Target: a pyridoxamine 5'-phosphate oxidase family protein from the Asgard group, possibly one domain of it.

Target sequence: MSSYGKSWEYVEKQIRKKTFGILGTVSPKGRSHTSGIVYGVSPPKEKFRLYILTKKDYFKVKNIQKNHHVSMTITYPHYWLRFVPAATIYFQATAKLLPFDSFIPQEVFKQKRILRLILPKDEISEKDKESYVFIEIKPKKIICHGVGIGLLKQRKNHEHTSYFVQLLVEKH

Starting binder, a 66-residue minibinder: EQTEEEDDRDIAEMVALLESILADNPDLPEHLKRQARITIANLKKGEPVPLGLLDSFLHQFWPMQQ

Computed backbone of the complex, before any changes:
């Protein structure tokens, strides 16, 4: 029996390796919005979540307040073979807003240097804290295209280049 | 568990992304180019990246939402 997808464990590692993605939200009037974002991922002992630091007055936050259904795309470009389409992880998700001082997203943003550089330095005023918010992203349906599939294999069997991934409940 | 090598890679990938955007879009408004250059410099020096600068640049490059 042939198999061509990658496991959740493999795909999870790929998501953890990146820090940039594209977030899709829906405006109150039903228009689609996309924005580039920087994200971190929950620690392995926690439920799998992604976290984005942003400001409360941004459109993405206002959109999520009205419609918590979002999408994300993470790309894995072939820098030496630019004519080859990037591998992608796409997923539908739900979003929830968390206070700036929430423990888990604060710890997430301290785990990688690039995230620490974005996190406001040291103690800021209570007024300034209230201008920031974390977006917690809970993935639902995940679709991968070209992820972990060699280019030769993709050429030989193009119908097996894209696959769904089932999220597994993590046990401690 | 994040290593120093992985941290360097994260920084290099974001710098490469921002540099490729600048190179591929020479007609960007000058204020956006300046914001990107400041962000790149801070990333390379390990200095704080104001969220407003990075998010503003990434937001402006991706299509404006209706």
């Amino acid at each position: 029996m042939s198999s061509y997808g990658k496991s959740w464990e493999y795909v999870e590692k790929q998501i953890r390796k990146k820090t940039f993605g594209i977030l899709g939200t829906v405006s109150p009037k039903g228009r689609s919005h996309t924005s580039g974002i920087v994200y971190g991922v929950s620690p392995p002992k926690e439920k799998f979540r992604l976290y984005i630091l942003t400001k409360k007055d941004y459109f993405k936050v206002k959109n999520i307040q009205k419609n918590h259904h979002v999408s994300m795309t993470i790309t894995y470009p072939h820098y030496w073979l630019r004519f080859v389409p990037a591998a992608t992880i796409y997923f539908q998700a739900t979003a929830k807003l968390l206070p700036f001082d929430s423990f888990i997203p604060q710890e997430v943003f301290k785990q990688k240097r690039i995230l620490r550089l974005i996190l406001p330095k040291d103690e800021i005023s209570e007024k300034d804290k209230e201008s920031y918010v974390f977006i917690e992203i809970k993935p639902k349906k995940i679709i991968c295209h070209g992820v972990g599939i060699g280019l030769l294999k993709q050429r030989k069997n193009h119908e097996h280049t894209s696959y769904f991934v089932q999220l597994l409940v993590e046990k401690h | 568990e994040q290593t120093e090598e992985e941290d360097d890679r994260d920084i290099a990938e974001m710098v490469a992304l921002l540099e490729s955007i600048l190179a591929d879009n020479p007609d960007l408004p000058e204020h956006l180019k300046r914001q990107a250059r400041i962000t790149i410099a801070n990333l390379k020096k390990g200095e704080p990246v104001p969220l407003g600068l990075l998010d503003s640049f990434l937001h402006q490059f991706w299509p404006m939402q209706q």

Every structure and every binding outcome below comes from computer modelling; nothing here has been measured.

## Design 1: Q2S and L17M

The Q2S, L17M variant is a predicted drop: it is expected to bind the target worse than the starting binder. In the parent, loop residue Gln2 rests on the target's Lys112, and Leu17 in helix 1 covers Phe20 on a target strand. Ser2 loses its steady contact, probably because its side chain is too short, while Met17 still covers Phe20. Asp10 gains a salt bridge with Lys112, which evidently doesn't compensate. The parent stays.

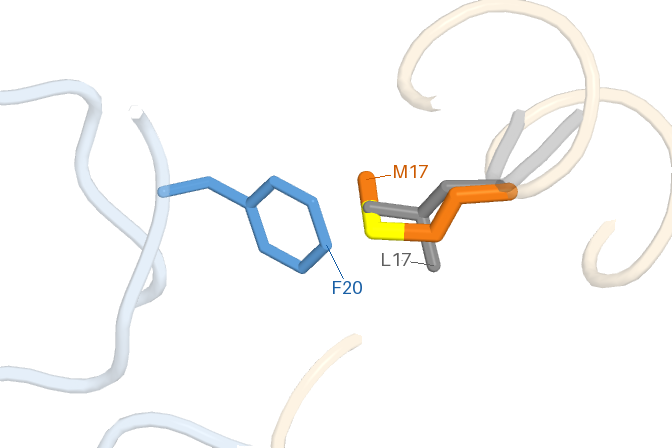
L17M in close-up, with the old side chain gray, the new one orange and the target's Phe20 blue. These views use one predicted model apiece and draw its polar contacts as dashes; some don't hold up in repeat predictions, and the text doesn't count them.

## Design 2: L51F and H59N

According to the structural model, L51F and H59N together increase binding to the target. Residue 51 sits in the loop before helix 3. As leucine it touches Leu53, Thr54 and Tyr132; as phenylalanine it meets Lys55, Pro120, Ile124, Asp128 and Tyr132. In helix 3, His59 has little more than a glancing contact with Ser35, whereas Asn59 rests on Tyr58 and hydrogen-bonds to Lys60. Asp55 loses its salt bridge with Lys60. The larger ring at 51 may help by covering more surface, but the two mutations are not separated. Both carry forward in the new parent.

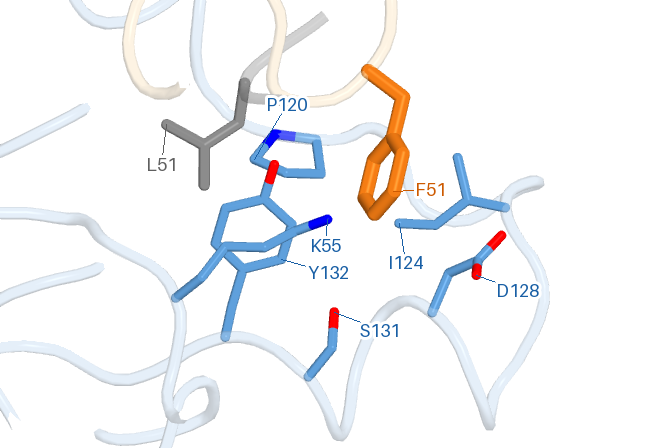
L51F, with the old binder laid onto the new pose, near the target's Lys55, Pro120, Ile124, Asp128 and Tyr132.

## Design 3: G46M and L58Y

Introducing G46M and L58Y into the binder is predicted to decrease its affinity for the target by a wide margin. Gly46, in the loop, only grazes Leu117. Leu58, in helix 3, nestles against Phe20, Gly36 and Ile37 on the target's strands. With both mutations the model cannot settle on a pose, so no new contacts can be read. One possible reason is that tyrosine is too bulky for the space leucine fills. The parent stays.

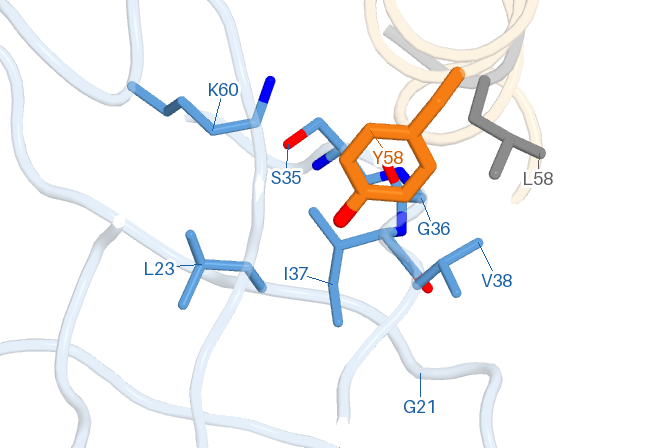
L58Y laid onto the parent's pose, near the target's Gly36, Ile37 and Val38.

## Design 4: D7M and D55Q

Put simply, D7M and D55Q are predicted to make this binder stick to the target much less tightly. Asp7, in helix 1, forms a salt bridge with Arg113 and hydrogen-bonds to that residue's backbone. Asp55, in helix 3, hydrogen-bonds to Thr54 and lies against Tyr58. The variant's placement is unreliable, leaving the replacements' contacts unknown. Both mutations remove a negative charge, and the loss opposite Arg113 is a plausible cause. The parent stays.

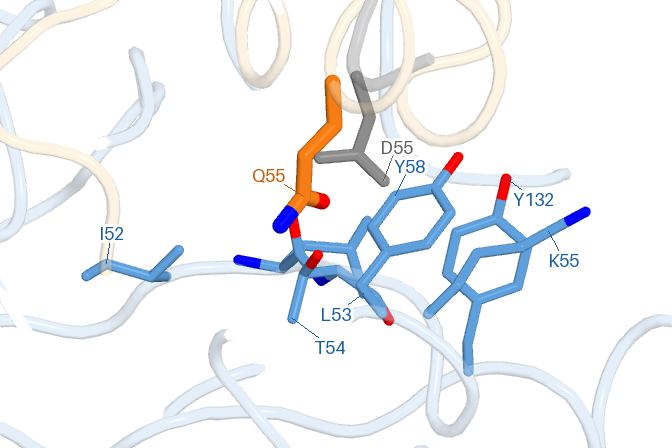
D55Q laid onto the parent's pose, near the target's Thr54 and Tyr58.

## Design 5: I11M and D55H

The I11M, D55H variant is a clear drop in the predictions, expected to bind far worse. Met11, in helix 1, keeps the parent's contact with Ile114 and adds Leu117. His55 still touches Tyr58 but loses both the hydrogen bond and the packing to Thr54. Nearby, Phe51 shifts toward Leu53 and Thr54, away from Ile124 and Asp128. Losing the Thr54 hydrogen bond may contribute, though the pairing hides each mutation's share. The parent stays.

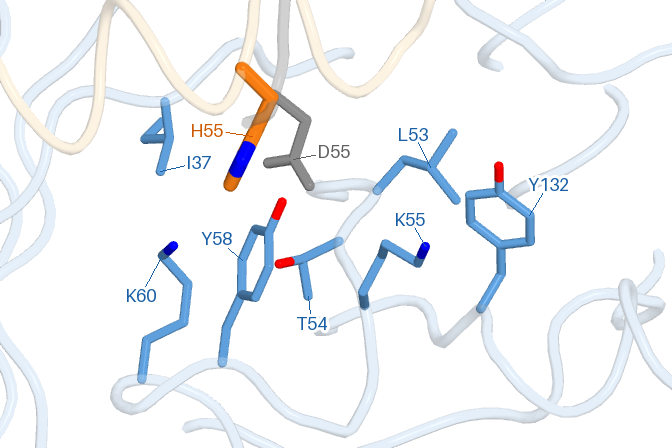
D55H in close-up, near the target's Thr54, Tyr58 and Lys60.

## Design 6: P48M and L58H

According to the structural model, P48M and L58H together strongly decrease binding to the target. Pro48, in the loop, sits on Lys121, while Leu58 fills its place against Phe20, Gly36 and Ile37. No dependable pose emerges for the variant. Histidine is more polar than leucine, which probably suits these largely nonpolar neighbors poorly, but P48M could also be involved. The parent stays.

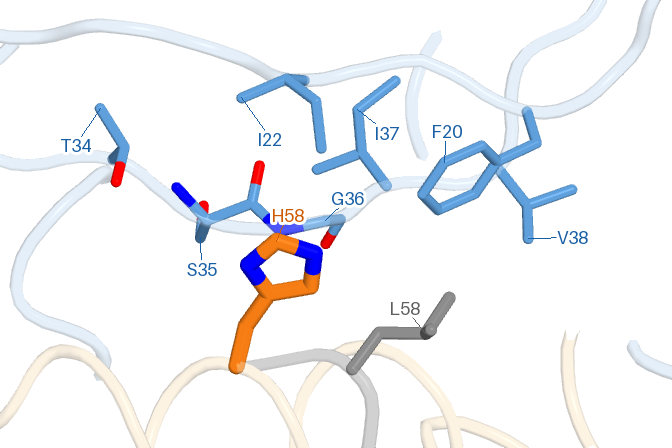
L58H laid onto the parent's pose, near the target's Phe20, Gly36 and Ile37.

## Design 7: P48Q and F51L

Introducing P48Q and F51L into the binder is predicted to decrease its affinity for the target. Gln48 gains side-chain hydrogen bonds to the backbones of Leu117 and Leu119. Leu51 touches Leu53, Thr54, Ile118 and Tyr132, giving up the phenylalanine's contacts with Lys55, Pro120, Ile124 and Asp128. The hydrogen bond from Gly52's backbone to Tyr132 also disappears. The new polar contacts apparently fail to offset these losses. The parent stays.

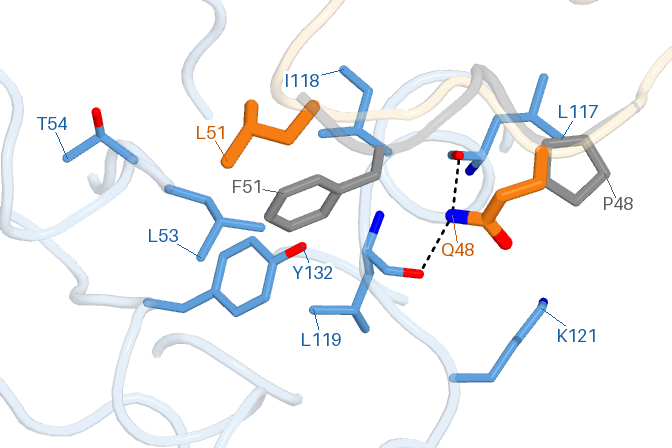
P48Q and F51L, with the old binder laid onto the new pose, near the target's Leu117, Leu119 and Tyr132.

## Design 8: G46V and P63E

Put simply, G46V and P63E are predicted to make this binder stick to the target more tightly. Val46 reaches Arg113, where glycine had only brushed Leu117. Toward the end of helix 3, Pro63 makes slight contact with His33 and Thr34; Glu63 hydrogen-bonds to His33 and also rests on Phe59. Around it, Trp62 meets Thr34, and Gln66 touches His33 and hydrogen-bonds to Thr34's backbone. The added polar side chain at 63 plausibly helps, though G46V may share the credit. Both mutations join the parent.

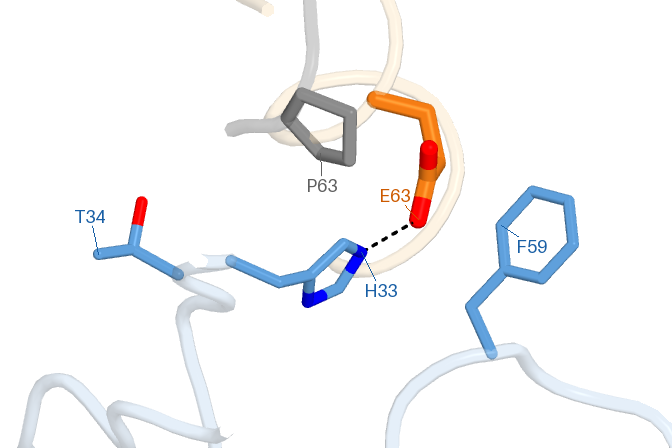
P63E in close-up, near the target's His33, Thr34 and Phe59.

## Design 9: F51L and N59W

The F51L, N59W variant is a drop, with much worse binding predicted. In the current parent, Phe51 touches Phe100, Pro120, Ile124 and Tyr132. Leu51 turns instead to Leu53, Thr54 and Ile118, keeping Tyr132. Trp59 lies on Phe59 but loses asparagine's contact with Tyr58 and its hydrogen bond to Lys60. Tryptophan's inability to replace that polar contact may matter, yet F51L changes at the same time. The parent stays.

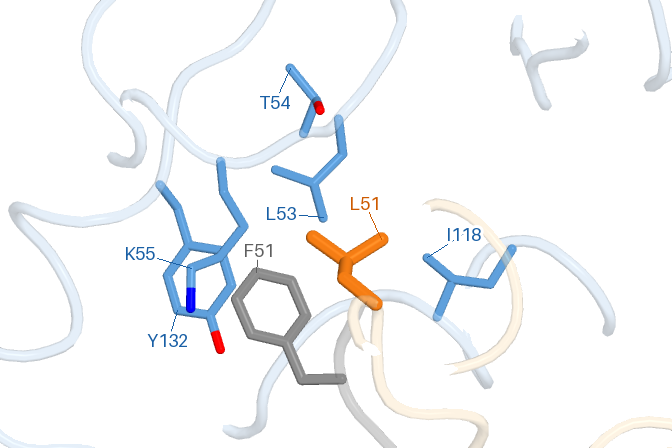
F51L, with the old binder laid onto the new pose, near the target's Leu53, Thr54, Ile118 and Tyr132.

## Design 10: P48W and V49D

According to the structural model, P48W and V49D greatly decrease binding to the target. Pro48 now has only marginal contact with Leu117. Val49 covers Ile118 and shares a backbone-to-backbone hydrogen bond with Leu117. The variant has no trustworthy pose. A charged aspartate is probably a poor match for Ile118, although the large tryptophan next door could be equally disruptive. The parent stays.

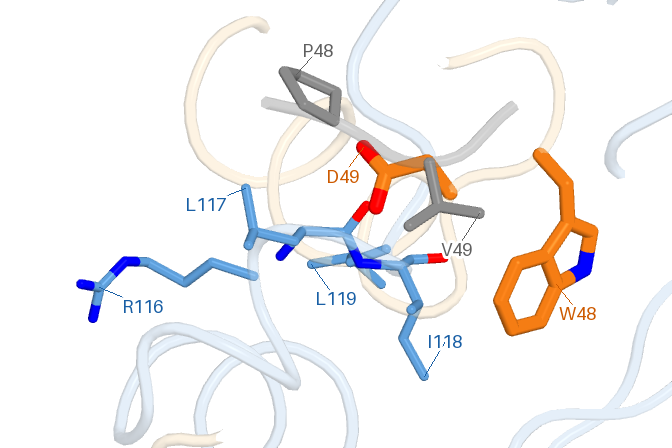
P48W and V49D laid onto the parent's pose, near the target's Leu117 and Ile118.

## Design 11: Q2Y and P48L

Introducing Q2Y and P48L into the binder is predicted to lower its affinity for the target severely. Gln2 rests on Lys112 in the parent, and Pro48 barely reaches Leu117. The model leaves the variant without a clear placement. The lost contacts look too modest to explain so large a fall, and the cause remains open. The parent stays.

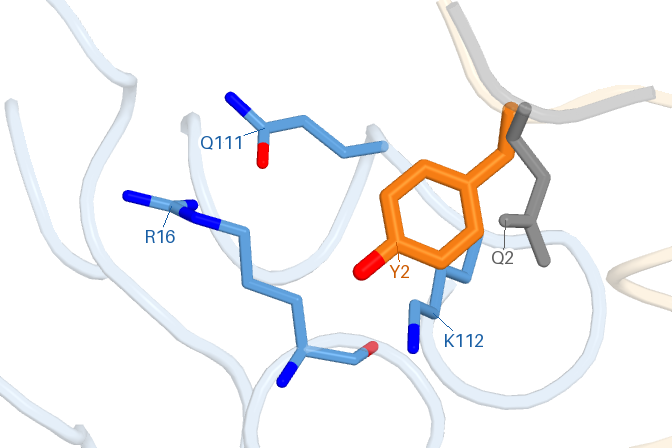
Q2Y laid onto the parent's pose, near the target's Arg16, Gln111 and Lys112.

## Design 12: D8Y and F51V

Put simply, D8Y and F51V are predicted to make this binder stick to the target far less tightly. Asp8, in helix 1, forms a salt bridge with Arg113, and Phe51 spans Phe100, Pro120, Ile124 and Tyr132. The variant's pose is too uncertain to show what replaces them. Tyrosine lacks aspartate's negative charge, a likely handicap opposite arginine, but the valine change is not isolated. The parent stays.

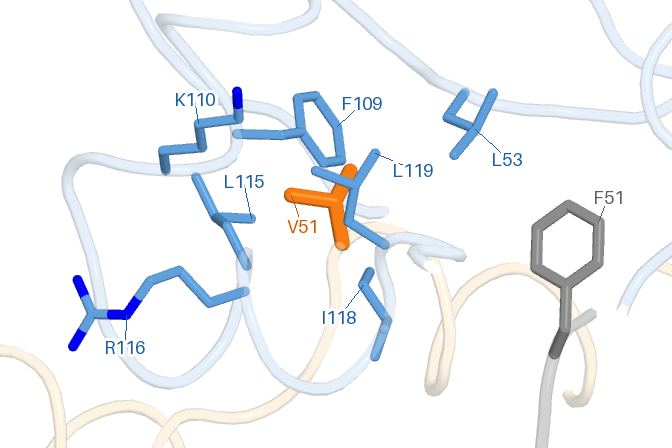
F51V laid onto the parent's pose, near the target's Leu53, Arg116 and Ile118.

## Design 13: D8T and F51W

The D8T, F51W variant is another predicted drop, again a large one. The same salt bridge to Arg113 and the same Phe51 contacts are at stake, and again the modelled pose is not firm enough to read. Threonine is polar but uncharged, so the missing charge at position 8 is a reasonable suspect; whether tryptophan at 51 also hurts cannot be told. The parent stays.

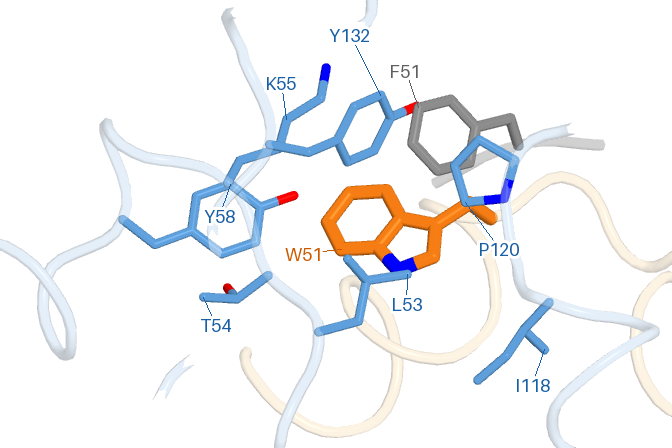
F51W in close-up, near the target's Leu53, Thr54, Pro120 and Tyr132.

## Design 14: E47N and L58V

According to the structural model, E47N and L58V sharply decrease binding to the target. Residue 47, in the loop, makes only faint contact with Leu117 before and after. Val58 still meets Phe20 and Gly36 but loses Ile37, and Glu63 no longer rests on His33. Valine's smaller side chain may fill the space less well than leucine's. The parent stays.

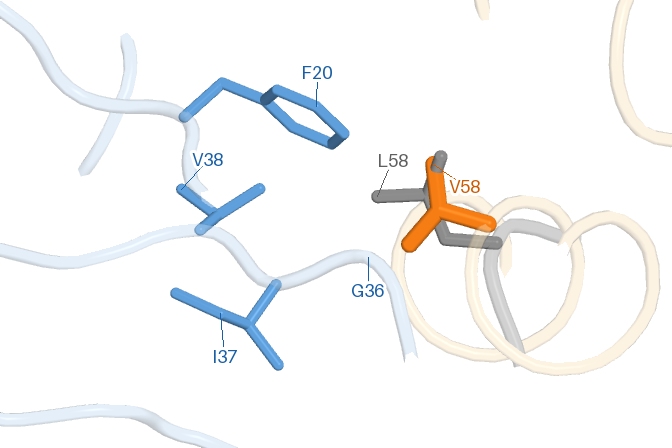
L58V in close-up, near the target's Phe20, Gly36 and Ile37.

## Design 15: E47D and F51P

Introducing E47D and F51P into the binder is predicted to leave its affinity for the target about unchanged. Asp47 touches Leu117 as faintly as glutamate did. Pro51 keeps only Pro120, losing Phe100, Ile124 and Tyr132, while Asp55 gains contact with Tyr58. The contacts do not explain how the binder holds level after that loss. With no gain, the parent stays.

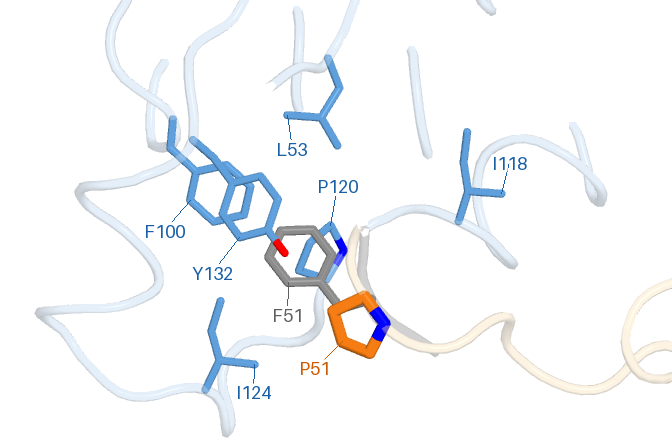
F51P in close-up, near the target's Phe100, Pro120, Ile124 and Tyr132.

## Design 16: D10E and V49M

Put simply, D10E and V49M are predicted to let this binder stick to the target about as before. Asp10, in helix 1, touches Ile114; Glu10 instead meets Thr19 and forms a salt bridge with Lys112. Met49 covers Leu117 but loses Val49's backbone hydrogen bond there and its contact with Ile118. Gains and losses may roughly cancel. The parent stays.

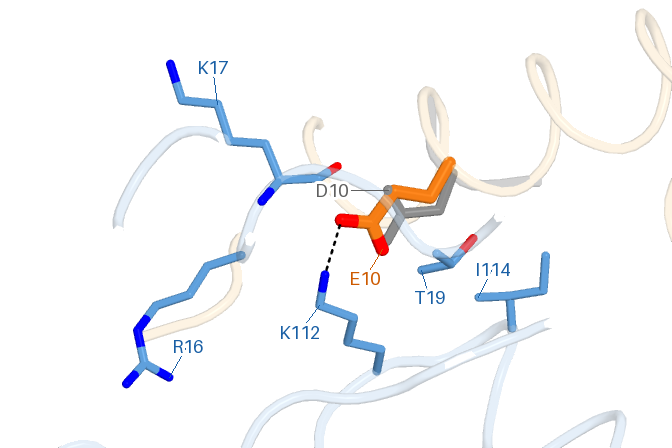
D10E in close-up, near the target's Thr19, Lys112 and Ile114.

## The best design

The best design overall is the parent from Design 8, carrying L51F, H59N, G46V and P63E. It is predicted to bind far better than the starting binder, with a confidently modelled interface.

Final binder sequence: EQTEEEDDRDIAEMVALLESILADNPDLPEHLKRQARITIANLKKVEPVPFGLLDSFLNQFWEMQQ

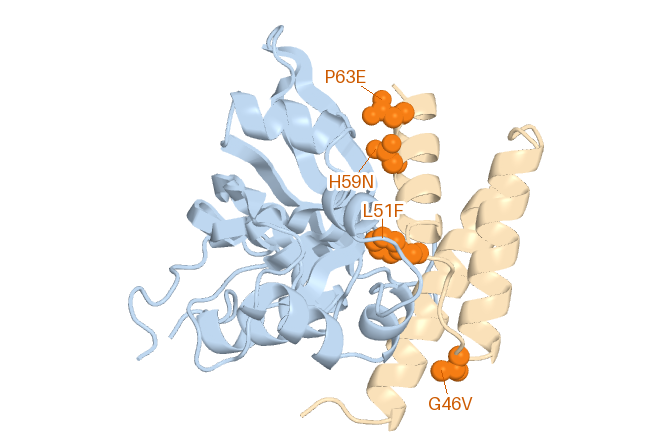
The whole final complex, with the target pale blue, the binder pale orange and the side chains changed from the start shown as orange spheres.

## What this target wants from a binder

The predictions favor acidic residues in helix 1 facing the target's basic patch. Keep Asp7 and Asp8 opposite Arg113: every replacement tried removes the charge and falls far behind, always alongside another mutation. Position 10 seems to tolerate aspartate or glutamate.

In helix 3, leucine is the safest choice at 58, against Phe20, Gly36 and Ile37. Tyrosine, histidine and valine all accompany large losses, so avoid bulk, added polarity and trimming there. Keep Asp55 near Thr54 and Tyr58; glutamine and histidine both coincide with large losses. Small or acidic polar side chains look useful farther along, with asparagine at 59 near Lys60 and glutamate at 63 near His33, though each arrived with a partner.

In the loop, phenylalanine at 51 is the favored choice, but proline holding level warns against calling an aromatic essential. Valine at 46 belongs to the best design, while methionine there appears only in a failing pair. Near Leu117 and Ile118, keep position 49 nonpolar. Leave Gln2 and Pro48 alone: no replacement tried at either accompanies a gain, although none was tested by itself.